# Nanobody design against an Actinomycetes nuclear transport factor 2 family protein

Target, possibly one domain of the protein: MSTSTVPAIQRWHDLVQSPDTEALRDLLDDDVVFRSPAMYAPKHGKDQAETFLWAALQVLAPTLRYHQEWLDGDSAVLLFTADVNGLEVSGVDIVRWNSADRFTEFTVMIRPLKGLESVVGAIGAQLEAVQ

Starting nanobody binder, numbered sequentially like the target: QVQLQESGGGLVQAGGSLRLSCTASGRTSSIKLYGWFRQAPGKEREFVATVMARADITDYADSVKGRFTISRDNAKNTVYLQMNSLKPEDTAVYYCAASLKYLFGIPGRGRYWGQGTQVTVSS

Predicted starting complex, target first:
């Protein structure tokens, strides 16, 4: 478990350990930009970002572990691993936050290809289930 | 196996509108994504839009965002592309696509294609 002096990053780590929809909404700026590893266009706004990030937490949080963090001013790269349907994945969360300690950017990149497909499949199923 | 049939292409003047339709048949319950791609002469086929078959999640190429709208009618196994504010640069053969996975855009991966419908935008 990583402990961070950056409030937004610590709140994200707390969410990974104990997912909570209100905590997730409070962490996101109204104008946050979310970038999925599976979609062409970025998603703008808290509602869209919450939809994708909540689904991602349901799929990834049970096995998600962070290994390294690189910080630069108001941004960071967080290296993680997870296991989804028996396939190990590794990836990065690239985040930026504002002076109110809310995320304004959240970009996810994942490798390898088969692992990405497994994650996207599981997230897709989560998104269908809320319909 | 899935079959896709496009319709609605044609000739239109710049600034005009067209609505493309694509009807799916066969094992349509396995489809996870519908999409539209296009190919202009001498160019590679490029992504235009996608929608999940059973959720209101869409994605668009930057070049069409705000002008094109993808939608679907699952009762009719049909996906639509409403194209507004058409430009000569939109001239292409438009292909309907369906995927049994939640991914498009990976070159060389198997997915189902229609035969294509020509859209020509005159200046």
């Amino acid at each position: 478990m990583s402990t961070s002096t950056v409030p937004a990053i610590q709140r994200w780590h707390d969410l990974v350990q104990s997912p909570d929809t209100e905590a997730l909404r409070d962490l996101l700026d109204d104008d946050v930009v979310f970038r999925s590893p599976a979609m062409y266009a970025p998603k703008h706004g808290k509602d869209q970002a919450e939809t994708f990030l909540w689904a991602a937490l349901q799929v990834l949080a049970p096995t998600l572990r962070y290994h390294q963090e690189w910080l630069d001013g108001d941004s960071a790269v967080l290296l993680f691993t997870a296991d989804v349907n028996g396939l190990e994945v590794s990836g990065v969360d690239i985040v930026r936050w504002n002076s109110a300690d809310r995320f304004t950017e959240f970009t996810v990149m994942i490798r390898p290809l088969k692992g990405l497909e497994s994650v996207v499949g599981a997230i897709g199923a989560q998104l269908e289930a809320v319909q | 196996q899935v079959q896709l049939q496009e319709s609605g292409g044609g000739l239109v003047q710049a600034g005009g509108s067209l609505r493309l339709s694509c009807t799916a048949s066969g094992r349509t319950s396995s489809i996870k994504l519908y999409g539209w791609f296009r190919q202009a002469p001498g160019k590679e086929r490029e992504f235009v839009a996608t929608v999940m078959a059973r959720a209101d999640i869409t994605d668009y190429a930057d070049s069409v965002k705000g002008r094109f709208t993808i939608s679907r009618d699952n009762a009719k196994n049909t996906v639509y592309l409403q194209m507004n504010s058409l430009k000569p640069e939109d001239t292409a053969v438009y292909y309907c696509a369906a995927s049994l996975k939640y991914l498009f855009g990976i070159p060389g991966r198997g997915r189902y294609w229609g035969q294509g419908t020509q859209v020509t935008v005159s200046s």

All structures and binding effects described here were predicted by computation, not measured.

## Trial 1: Ile57→Met + Asp59→Lys + Ile106→His

In the binder's CDR2, Ile57 lay against target Met39 and Phe52, while Asp59 contacted Met39 and Tyr40 and hydrogen-bonded to the backbone of Tyr40 and Ala41. CDR3 Ile106 grazed target Leu113 and Glu117. Relative to the baseline (the best design so far), these mutations made the predicted interaction much weaker. No reliable pose emerged. Lysine cannot accept hydrogen bonds as aspartate does, a plausible but unisolated cause.

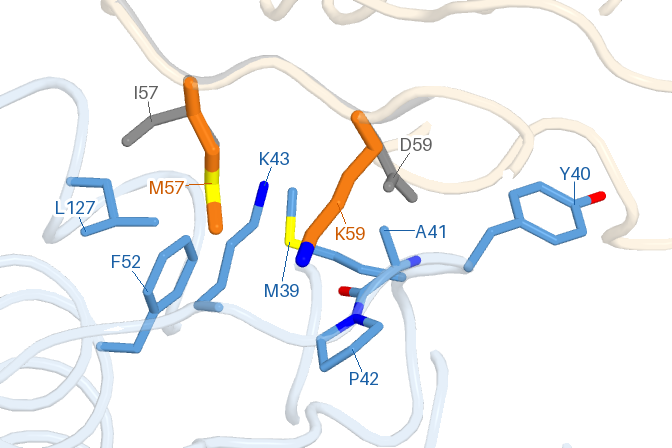
Asp59→Lys and Ile57→Met (old side chains gray, new orange), overlaid on the baseline pose near target Met39, Tyr40, Ala41 and Phe52 (blue). These views use one predicted model apiece and draw its polar contacts as dashes; only those that persist from model to model count as bonds in the text.

## Trial 2: Ala55→Thr + Asp56→Ser + Ile57→Trp

In CDR2, Ala55 rested on target Gln131, Asp56 brushed it, and Ile57 contacted Met39 and Phe52. The mutations made predicted binding far weaker. The variant could not be placed confidently. Extra bulk at 55 or 57 may have crowded the interface.

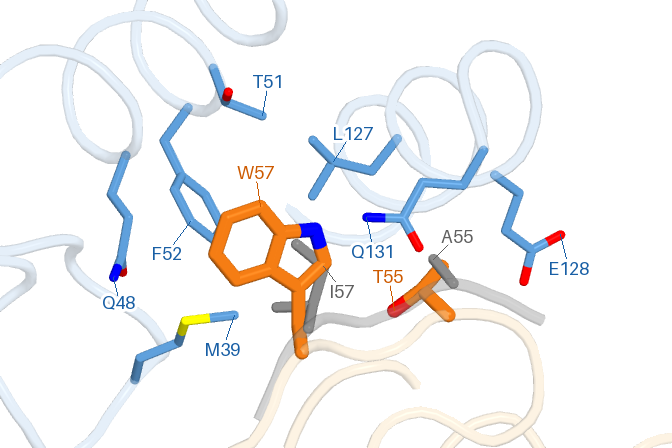
Ile57→Trp and Ala55→Thr near target Met39, Phe52 and Gln131.

## Trial 3: Ile57→Leu

Binder Ile57 sat against target Met39 and Phe52. Compared with the baseline, the leucine variant's predicted binding was worse. Leu57 left both residues for target Leu127, while binder Asp59 traded packing on Tyr40 for Ala41 and a salt bridge to Lys43. Both side chains are equally large and hydrophobic, so isoleucine's branching probably fitted better.

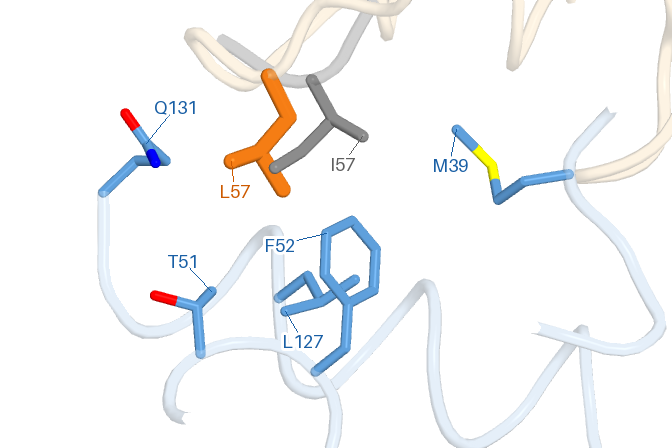
Ile57→Leu near target Met39, Phe52 and Leu127.

## Trial 4: Met52→Phe

CDR2 Met52 lay along the target helix at Gly124, Leu127 and Glu128. Phenylalanine made the predicted interaction neither clearly stronger nor weaker, and methionine stayed. The ring kept Gly124 and Leu127 but lost Glu128, and binder Ile57 picked up Leu127. This surface apparently accepted either hydrophobic shape.

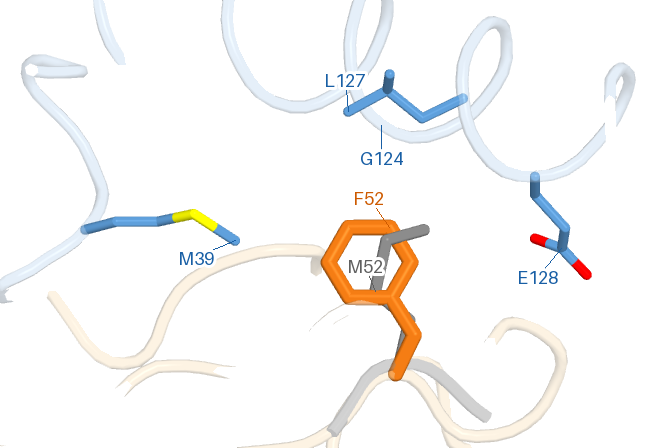
Met52→Phe near target Gly124, Leu127 and Glu128.

## Trial 5: Ala55→Gln

Binder Ala55 contacted Gln131, the target's last residue. The mutation made computed binding much weaker. With no dependable pose the cause was uncertain, but a need for a small side chain would fit both this result and the threonine-containing variant of trial 2.

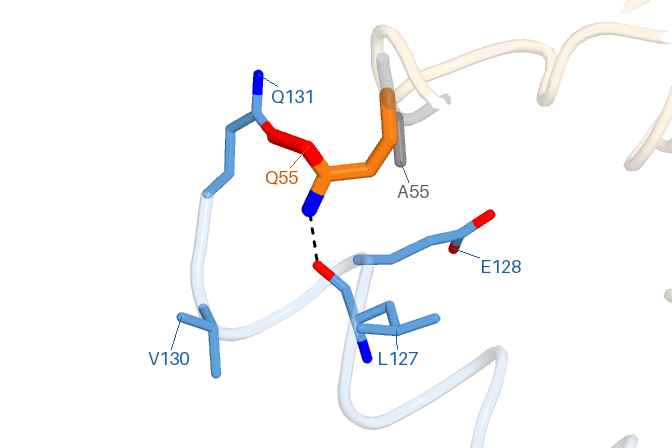
Ala55→Gln near target Leu127, Glu128 and Gln131.

## Trial 6: Tyr102→Phe + Leu103→Thr + Arg109→Tyr

In CDR3, Tyr102 covered target Gly121, Gly124 and Glu128 and hydrogen-bonded to Glu128. Leu103 contacted Glu117 and Val120, and Arg109 had no stable partner. The variant's predicted binding was better, and it became the baseline.

Phe102 kept the packing without the hydrogen bond, suggesting that the hydroxyl was dispensable. Thr103 retained Val120 and hydrogen-bonded to the target's Ala38 backbone, while Tyr109 made no lasting contact. Elsewhere, binder Phe37 reached Tyr40, Asp59 formed a salt bridge with Lys43, and Arg54 lost its packing on Glu128. No single mutation could be credited.

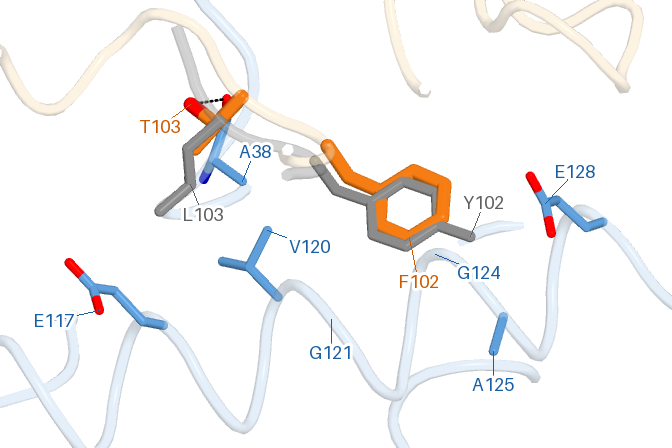
Tyr102→Phe and Leu103→Thr near target Ala38, Val120, Gly124 and Glu128.

## Trial 7: Tyr109→Ile

Binder Tyr109 had no persistent target contact. Against the new baseline, isoleucine left the predicted interaction about as strong, so tyrosine remained. Ile109 also found no partner, which probably explained the tolerance, although the binder's Phe37 contact with Tyr40 and Thr103 hydrogen bond to Ala38 disappeared.

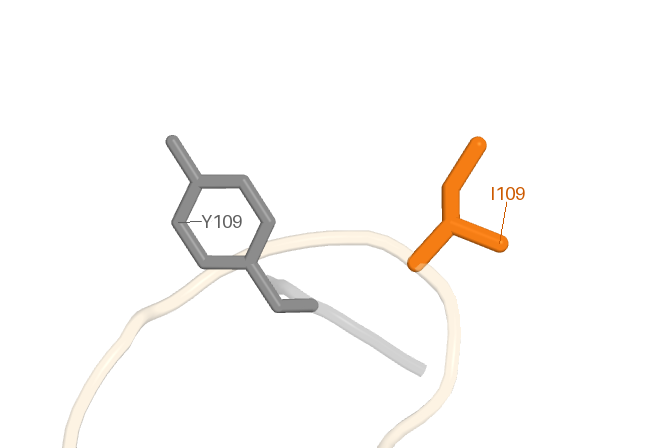
Tyr109→Ile, with the old binder overlaid on the new pose and no target residue close enough to draw.

## Trial 8: Asp59→Val

Binder Asp59 contacted target Met39 and Ala41, hydrogen-bonded to the Tyr40 and Ala41 backbone, and paired with Lys43. Valine made predicted binding far weaker. No trustworthy pose remained. A nonpolar side chain can supply neither those hydrogen bonds nor the salt bridge, so the carboxylate likely anchored CDR2 to this target loop.

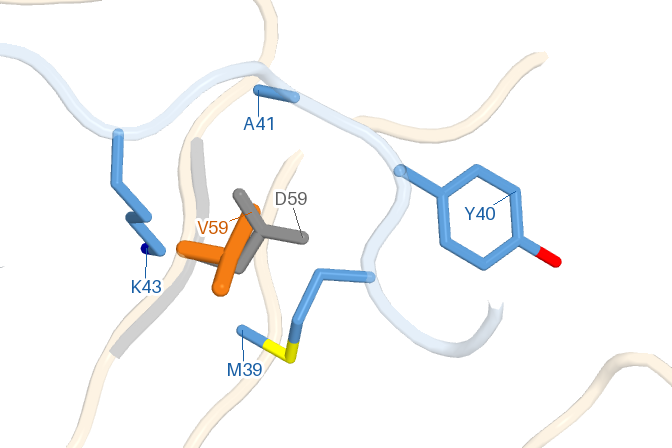
Asp59→Val overlaid on the baseline pose near target Met39, Tyr40, Ala41 and Lys43.

## Trial 9: Gly105→Ala

CDR3 Gly105 only skimmed target Tyr40. The alanine variant was predicted to bind better and became the baseline. Ala105 packed against Tyr40, so its methyl group probably filled a small gap, and it may also have stiffened the loop.

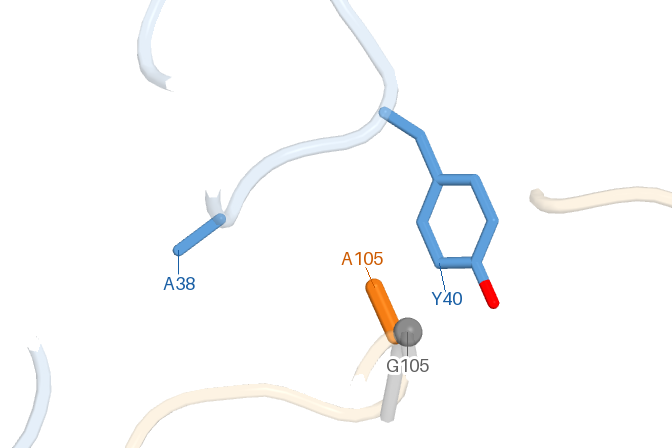
Gly105→Ala near target Ala38 and Tyr40.

## Trial 10: Asp56→Asn

Binder Asp56 brushed target Gln131. The predicted interaction with asparagine was essentially as strong as the baseline's, and aspartate was kept. Asn56 made the same glancing contact, suggesting that charge mattered little at this edge.

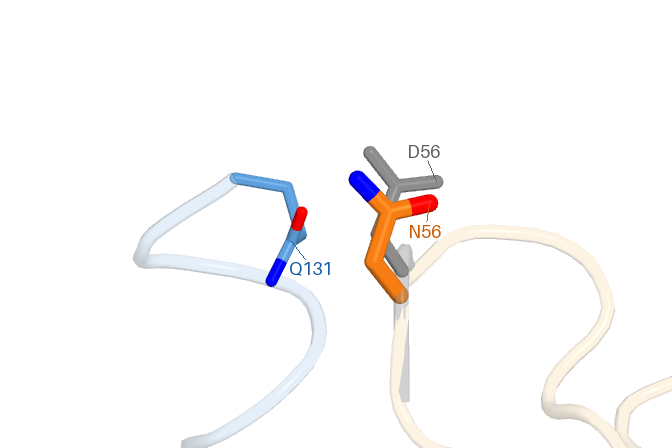
Asp56→Asn near target Gln131.

## Trial 11: Thr103→Gly

Binder Thr103 contacted target Ala38 and Val120 and hydrogen-bonded to the Ala38 backbone. Glycine made modelled binding weaker. Gly103 held no stable contact, and binder Asp59 lost its salt bridge to Lys43. Removing the side chain likely broke a link between the target's loop and helix.

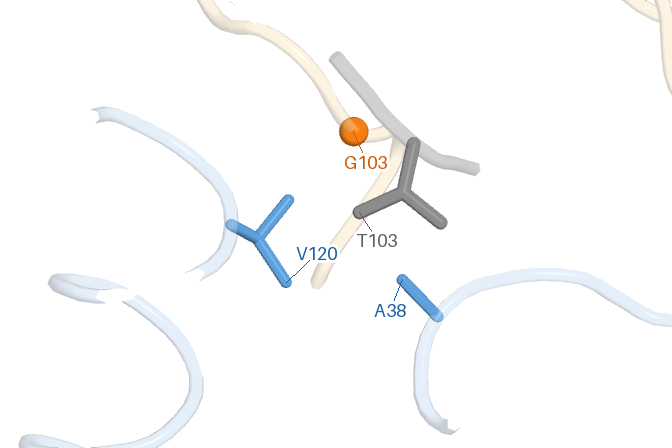
Thr103→Gly near target Ala38 and Val120.

## Trial 12: Asp56→Asn + Asp59→Leu + Ile106→Asn

Binder Asp56 grazed target Gln131, Asp59 paired with Lys43, and Ile106 now lay against Leu113, Leu116 and Glu117. The variant's predicted binding was far worse than the baseline's. Its placement was unreliable. Asn56 alone had been neutral, so the likelier causes were the lost carboxylate at 59, a polar residue facing the target's leucines at 106, or both.

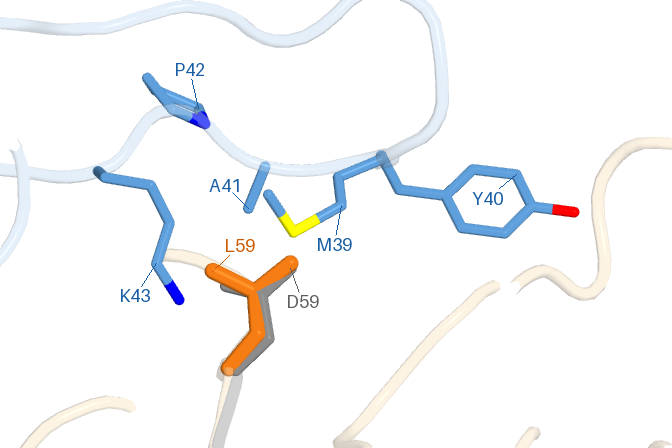
Asp59→Leu overlaid on the baseline pose near target Met39, Tyr40, Ala41 and Lys43.

## Trial 13: Ala105→Asn

Binder Ala105 rested on target Tyr40. Relative to the baseline, asparagine weakened the predicted interaction. Asn105 hydrogen-bonded to the target's Ala38 backbone but gave up Tyr40. The new bond apparently did not repay the lost packing and the cost of taking an amide out of water.

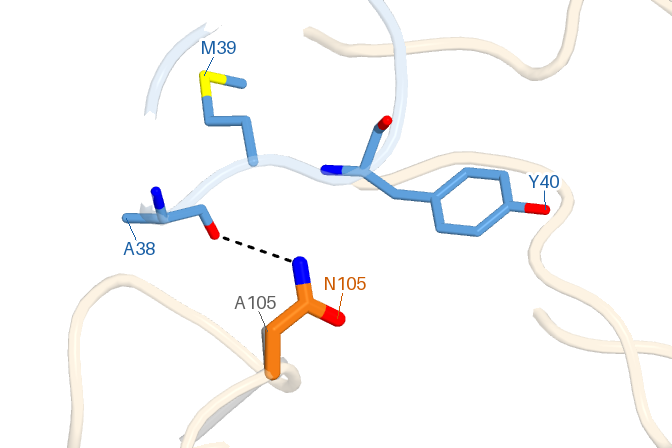
Ala105→Asn near target Ala38, Met39 and Tyr40.

## Trial 14: Gly110→Phe

CDR3 Gly110 had no stable target contact. Phenylalanine made predicted binding stronger, and the variant became the baseline.

Phe110 did not engage the target either. Instead, binder Lys32 gained a salt bridge to Glu128, Met52 packed against Glu128, and Phe102 reached Ala125. The binder's salt bridges from Asp59 to Lys43 and Lys101 to Glu117 were lost, as was Thr103's hydrogen bond to Ala38. The ring may have reshaped CDR3, but these mixed changes did not clearly explain the gain.

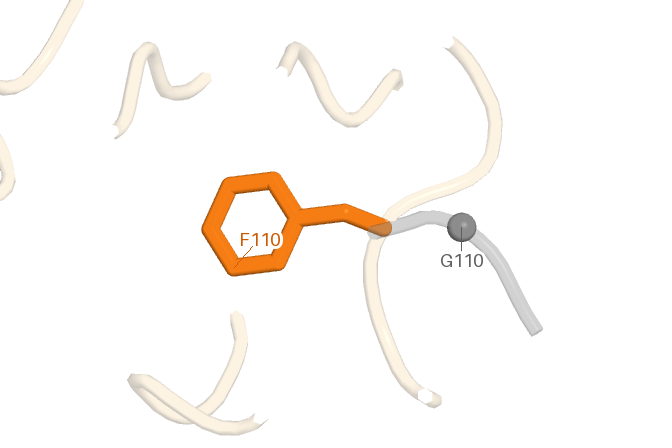
Gly110→Phe, with no target residue close enough to draw.

## Trial 15: Asp56→Tyr + Asp59→Glu + Phe102→Leu

Binder Asp56 skimmed target Gln131. Asp59 contacted Met39 and Tyr40 and hydrogen-bonded to the Tyr40 and Ala41 backbone, while Phe102 covered Gly121, Gly124, Ala125 and Glu128. The variant was predicted to bind far worse than the baseline. No convincing pose was found. Glutamate may have been too long for the backbone bonds, though bulk at 56 or the missing ring at 102 could also have been responsible.

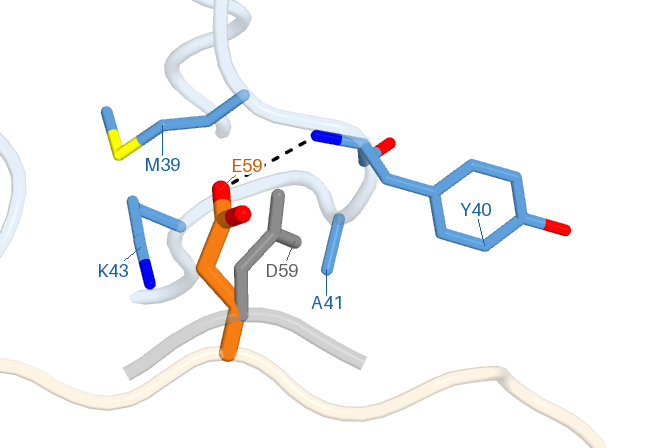
Asp59→Glu near target Met39, Tyr40, Ala41 and Lys43.

## Final design

The best design came from trial 14 and carried Tyr102→Phe + Leu103→Thr + Gly105→Ala + Arg109→Tyr + Gly110→Phe. It was predicted to bind far better than the starting nanobody, with a confidently modelled interface.

Final sequence: QVQLQESGGGLVQAGGSLRLSCTASGRTSSIKLYGWFRQAPGKEREFVATVMARADITDYADSVKGRFTISRDNAKNTVYLQMNSLKPEDTAVYYCAASLKFTFAIPGYFRYWGQGTQVTVSS

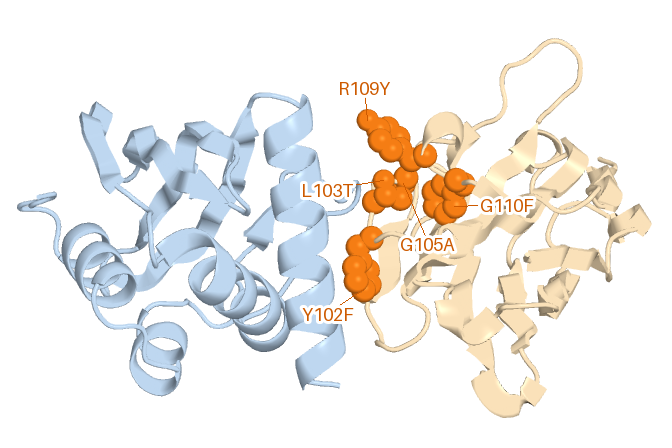
The final complex, with the target pale blue, the binder pale orange and the mutated side chains as orange spheres.

## What the predictions favored

At the target loop from Ala38 to Lys43, the predictions favored aspartate at binder position 59, hydrogen-bonded to the backbone. Every variant replacing it fared far worse, though only valine was tested alone. Beside target Tyr40, alanine at 105 outperformed glycine and asparagine. Binder Phe47 and Asp62 also contacted Tyr40, and Thr58 hydrogen-bonded to Lys43, but none of these was varied.

Along the target helix, the predictions favored hydrophobic cover: methionine or phenylalanine at binder position 52, a ring at 102 over Gly121 and Gly124, and isoleucine at 57, reaching from Leu127 to Met39 and Phe52. In the final model, the untested binder Phe104 covered Ala38 and the helix from Leu113 to Val120, while Lys32 and Arg54 formed salt bridges with Glu128.

Phenylalanine was preferred to glycine at binder position 110, apparently indirectly. Positions 56 and 109 tolerated asparagine and isoleucine respectively, although Tyr109 hydrogen-bonded to target Glu117 in the final model. The predictions argued against replacing Asp59, enlarging Ala55, reshaping Ile57, stripping the side chain from 103, or trading Ala105's packing for a polar bond.